The target was a bacterial Ig-like domain-containing protein from Bacillota.

Target sequence: MRKWISAAAVGMALMALVSCGKSDHFDPNTLEQSTVGELSSDVTMRLSQEEFRSVPSELSLVITNHTGEEYTYGSEYHLEVYLDDQWYILPAEEELYFTSIGVMLQPDGINSENIAPEEYREHLPAGHYRVVKEFYGAGGEITAAAEFSISE

Starting minibinder: SEIEEIEELYERSSRIVRERFPELMERFESAGAFKIDDRIRAIFVFSTDDEDEYDVVILEYKDGELVDLRIESVEEADLYKLGTFALFLRRRR

All structures and binding outcomes here came from computation, and none was measured.

## Step 1: A31L + F34L + L89F

In the starting binder, A31 of strand 1 made a backbone hydrogen bond with target S112, F34 rested against target Q106, and L89 in helix 3 grazed target S100 and I101. The takeaway for this trio: predicted binding deteriorated sharply.

The variant could not be placed reliably on the target, so there were no new contacts to interpret and no way to blame one mutation. The starting design remained the running best.

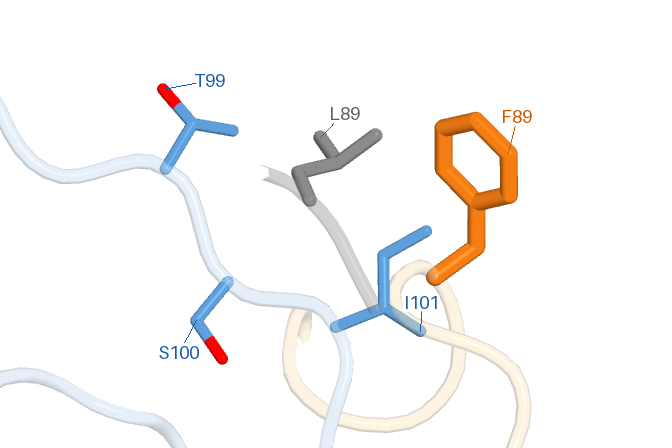
L89F near target T99, S100 and I101, with the variant laid onto the earlier pose, the old side chain gray, the new one orange and target residues blue. Throughout, dashed lines are the polar contacts of just the one model drawn; the discussion ignores those that don't recur across predictions.

## Step 2: R92Y

R92, in the binder's tail, lay against target Y97. With tyrosine there, the binder was predicted to bind about as before, and the mutation was not kept.

Y92 met the same target residue. Both arginine and tyrosine can lie along an aromatic ring, which may have made this an even trade.

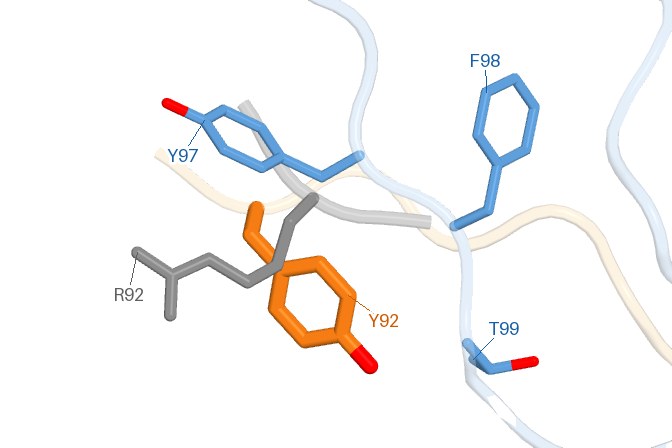
R92Y beside target Y97, F98 and T99, with the old binder laid onto the new pose.

## Step 3: I6G

I6 on helix 1 packed against target D108 and I110. The I6G variant's predicted affinity decreased, so isoleucine stayed.

Glycine only brushed target I110, and a new contact between binder I3 and target H66 did not make up for it. Removing the side chain probably uncovered hydrophobic surface, and glycine also tends to loosen a helix.

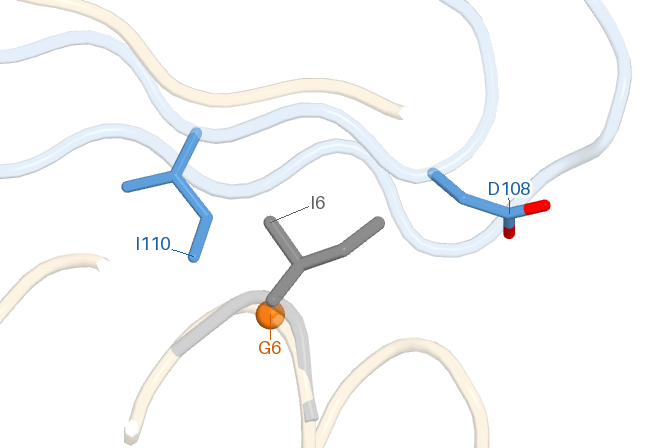
I6G with target D108 and I110.

## Step 4: I6W + R92I

This step enlarged I6, which touched target D108 and I110, and replaced R92, the partner of target Y97. The takeaway was that modelled binding deteriorated, and both mutations were dropped.

W6 contacted target D108 and G109 but no longer I110, while binder I3 moved from target T64 to H66. I92 still reached target Y97. Poorer packing on I110 would fit both the glycine and tryptophan results, although R92I may have contributed here.

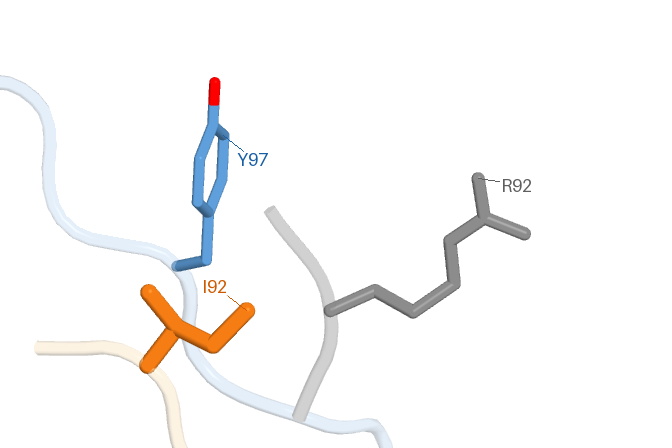
R92I beside target Y97, with the old binder superimposed on the new pose.

## Step 5: Y10F + A31G + G32A

Y10 on helix 1 leaned on target I110 and hydrogen-bonded to S112. In strand 1, A31 paired with the backbone of target S112, and G32 skimmed target I110 and N111. With these mutations, the binder was expected to bind more readily, and it became the running best.

F10 gave up the hydrogen bond but packed against both I110 and S112 of the target. G31 preserved the backbone pairing, and A32 settled against target N111. A closer fit around this target strand seems plausible, but no mutation was tested alone.

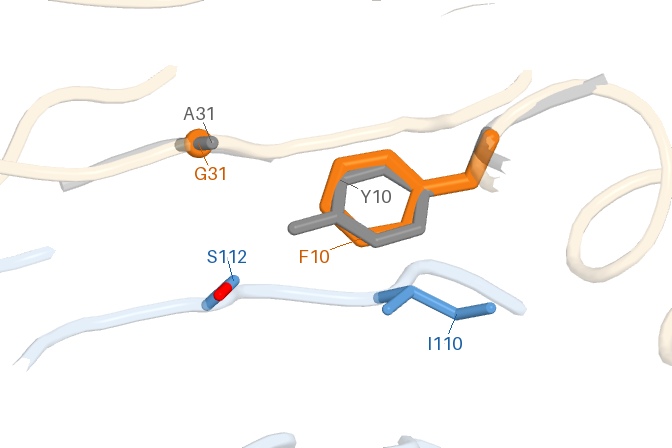
Y10F and A31G with target I110 and S112.

## Step 6: K35P + T84V

K35 in strand 1 had no consistent partner on the target, while loop residue T84 hydrogen-bonded to the backbone of target M104. The variant's computed affinity increased, and both mutations joined the running best.

P35 now touched target D108, and V84 held a backbone-to-backbone bond with target M104. Binder E11 lost its salt bridge to target R46, and binder F28 eased away from target N114. Proline may have added packing and rigidity, and valine favors an extended backbone, so either could have outweighed those losses.

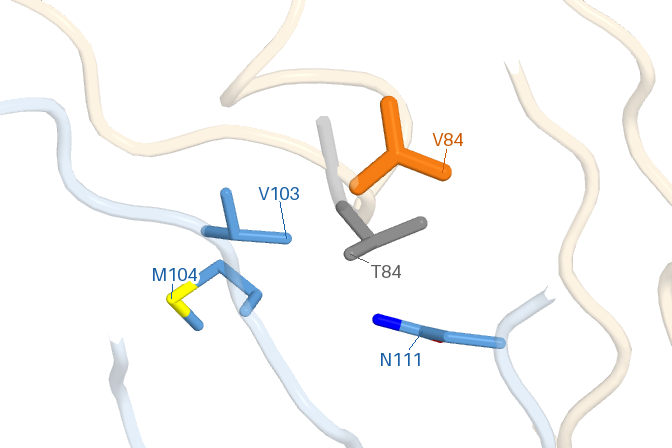
T84V with target V103, M104 and N111.

## Step 7: F28I + F34T + R90S

Loop residue F28 now only grazed target S112 and N114, F34 sat against target Q106, and R90 in helix 3 brushed target I101. The takeaway here: predicted binding deteriorated badly, leaving the running best unchanged.

T34 hydrogen-bonded to target N111 and the I110 backbone, I28 just reached target T99, and S90 had no lasting contact. The binder also shifted, with I3 leaving target T64 and D108, and E7 forming a salt bridge to target R46. The new polar contacts apparently could not replace the original packing, though the blame could not be divided among the mutations.

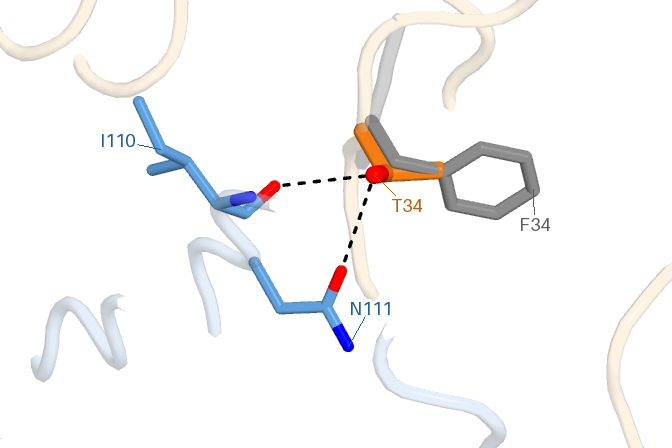
F34T near target I110 and N111, with the old binder laid onto the new pose.

## Step 8: F85L

F85, in the loop before helix 3, packed against target V103. With leucine in its place, the binder was predicted to bind more readily, and this became the running best.

L85 contacted target I101 instead. Binder E11 regained its salt bridge with target R46, and binder F28 returned to target N114. The smaller, still hydrophobic side chain may have let the whole binder seat more comfortably.

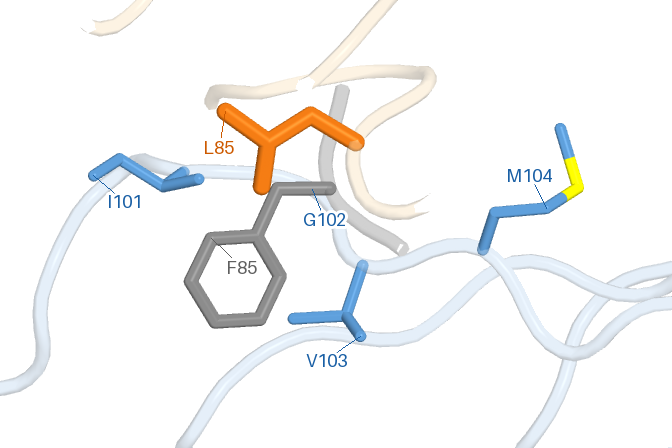
F85L with target I101, G102, V103 and M104.

## Step 9: A86V

A86, next along that loop, nestled against target T72 and M104 and made a backbone hydrogen bond with target G102. The A86V variant's modelled affinity decreased, so alanine was retained.

V86 kept all of those contacts, and binder F88 gained one with target G102, so the contacts did not explain the loss. One possibility is that a branched side chain fitted awkwardly so close to the paired backbones.

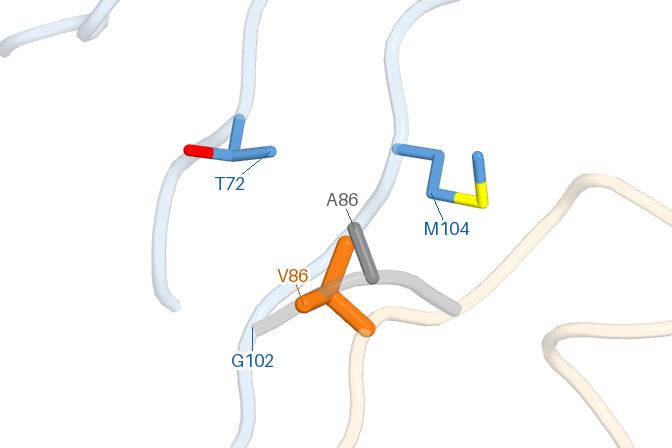
A86V with target T72, G102 and M104.

## Step 10: A86I

The same alanine, lying against target T72 and M104 and bonded to G102, was changed to isoleucine. The takeaway for A86I: computed binding deteriorated, and the mutation was discarded.

I86 had only a glancing contact with target G102. Its backbone bond was gone, as was the one between binder V84 and target M104, although binder R91 picked up target Y97. Together with valine, this suggested that the site had little room for a β-branched residue.

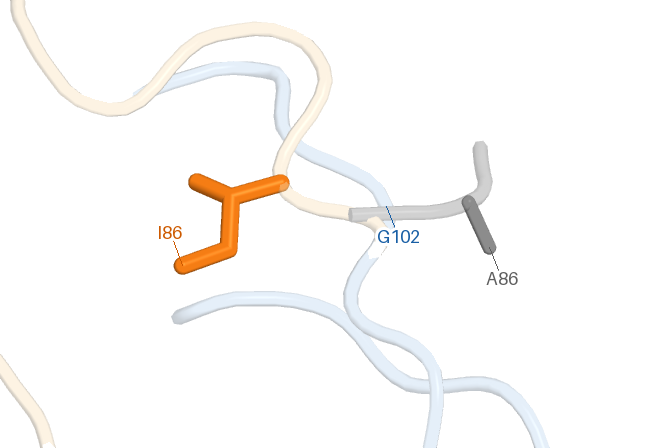
A86I beside target G102, with the old binder superimposed on the new pose.

## Step 11: A33L + F34R + V84I

A33 in strand 1 paired with the backbone of target I110, F34 lay on target Q106, and V84 paired with target M104. Carrying these mutations, the binder was expected to bind far less readily, and the running best stood.

L33 and R34 kept their predecessors' partners, but I84 lost its hold on the target. Binder I3 left target T64, D108 and I110 for H66, and binder E7 hydrogen-bonded to target T64. The new side chains may have unseated both the loop and helix 1, but no single cause was isolated.

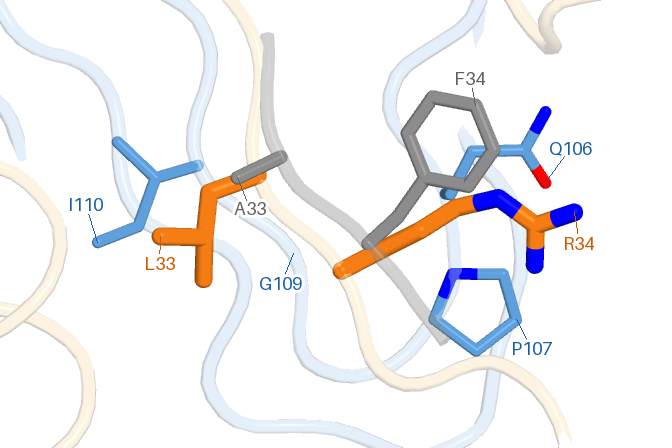
F34R and A33L with target Q106, P107, G109 and I110.

## Step 12: F34L

F34, whose ring lay against target Q106, was now mutated on its own. The F34L variant's predicted affinity fell steeply, so phenylalanine stayed.

L34 still touched target Q106, but the binder moved. Its A32 came off target N111 and its V84 lost the backbone bond to target M104, while its E7 and L85 found target T64 and M104, respectively. The flat aromatic ring probably helped set the binder's orientation. That would also fit the large predicted losses in steps 1, 7 and 11, each of which replaced F34.

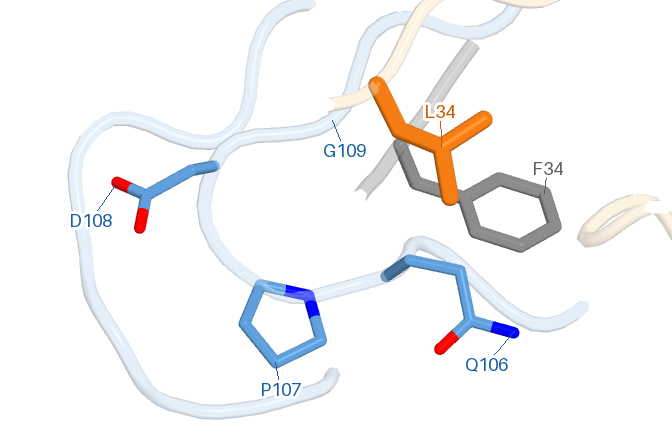
F34L with target Q106, P107, D108 and G109.

## Step 13: A32M + A86S + R90V

In the running best, A32 touched target N111, A86 engaged target T72, M104 and G102, and R90 rested on target Y136. The takeaway for this set: modelled binding held steady, and none of it was carried forward.

M32 stayed on target N111, S86 packed against target T72 and G102 with its backbone bond intact, and V90 met target G102. Serine's apparent tolerance would fit a need for small size at position 86, although opposing effects could have cancelled.

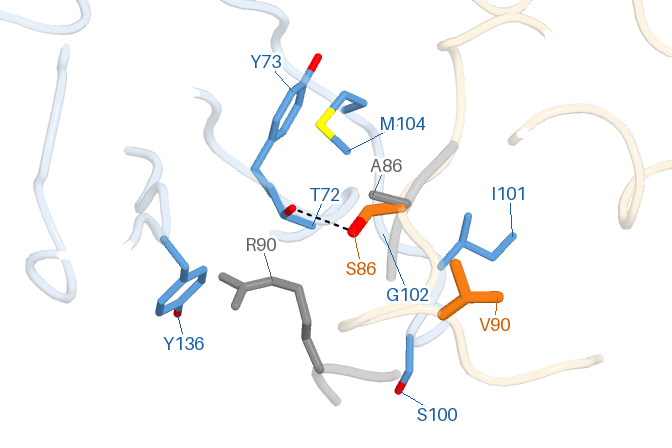
A86S and R90V among target residues including T72, G102, M104 and Y136.

## Step 14: L87G

L87 in helix 3 made no regular contact with the target. With glycine there, the binder was predicted to bind much as before, and the running best did not change.

G87 formed a backbone hydrogen bond with target G102, while binder F28 lost target N114. The extra bond may have been offset by that loss or by glycine's flexibility.

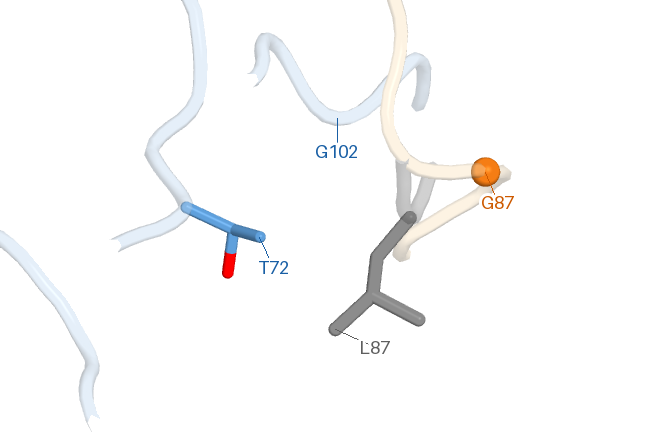
L87G with target T72 and G102.

## Step 15: S30L

S30 in strand 1 made only faint contact with target S112. The S30L variant's computed affinity increased, making it the running best.

L30 reached target W4, V103 and N111. Burying a leucine against tryptophan and valine probably more than repaid the contacts lost between binder F28 and target N114, and between binder A32 and target N111.

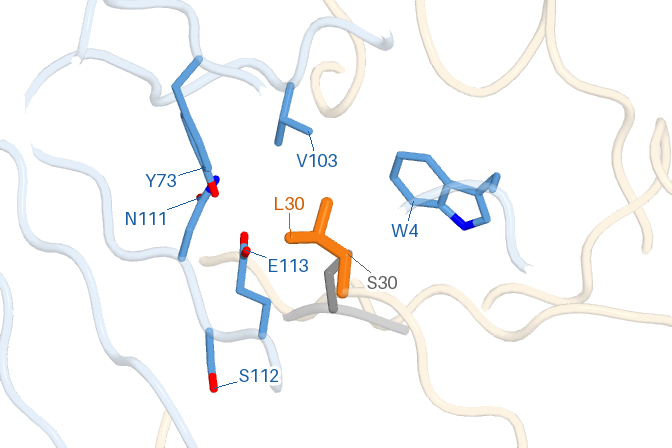
S30L among target residues including W4, V103, N111 and S112.

## Step 16: E29I

E29, the neighbor of L30 in strand 1, lay against target K3 and W4. The takeaway for E29I: predicted binding held steady, and glutamate was kept.

I29 left those residues and only skimmed target S112, E113 and N114. The glutamate's contacts therefore seemed to contribute little, and isoleucine apparently found no hydrophobic patch to cover.

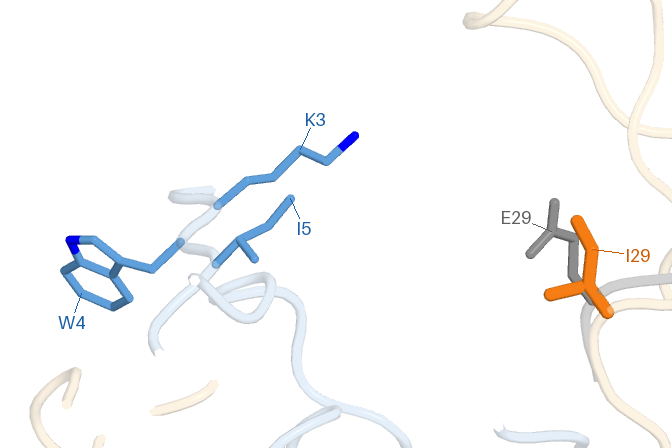
E29I with target K3, W4 and I5.

## The final design and what the target wants

The overall best was the design from step 15, carrying Y10F + S30L + A31G + G32A + K35P + T84V + F85L. It was predicted to bind far better than the starting design, with a confidently modelled interface.

Final sequence: SEIEEIEELFERSSRIVRERFPELMERFELGAAFPIDDRIRAIFVFSTDDEDEYDVVILEYKDGELVDLRIESVEEADLYKLGVLALFLRRRR

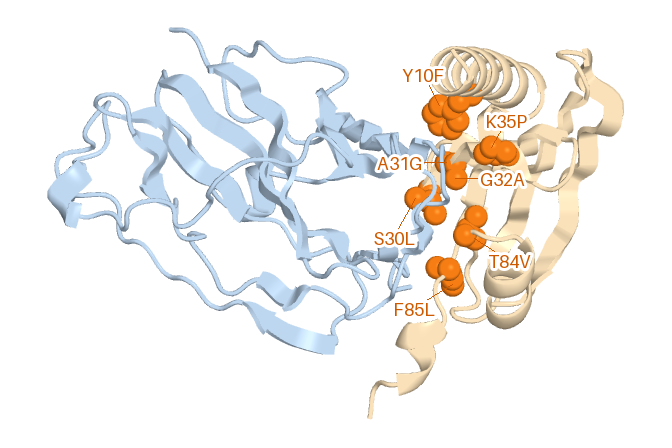
The final complex, with the target pale blue, the binder pale orange and the side chains that differ from the start as orange spheres.

The predictions favored a binder that paired with the target's backbone in two places. Binder G31 and A33 bonded to target S112 and I110, while binder V84 and A86 bonded to target M104 and G102. Helix 1 covered target I110 with I3, I6, E7 and F10, and its E11 formed a salt bridge to target R46.

Among side chains, the clearest predicted preferences were for phenylalanine at binder position 34 against target Q106, and for leucines at 30 and 85 on the hydrophobic surface of target W4, I101 and V103. Position 6 suited a medium-sized hydrophobic residue, and position 86 a small one. Binder F10, G31, A32, P35 and V84 were favored only as parts of combinations, while the single mutations at 29, 87 and 92 made little difference.

The predictions argued against replacing F34, putting glycine or probably tryptophan at position 6, and crowding position 86 with valine or isoleucine. They favored added hydrophobic bulk where a nonpolar patch had room for it, with the backbone pairing left intact.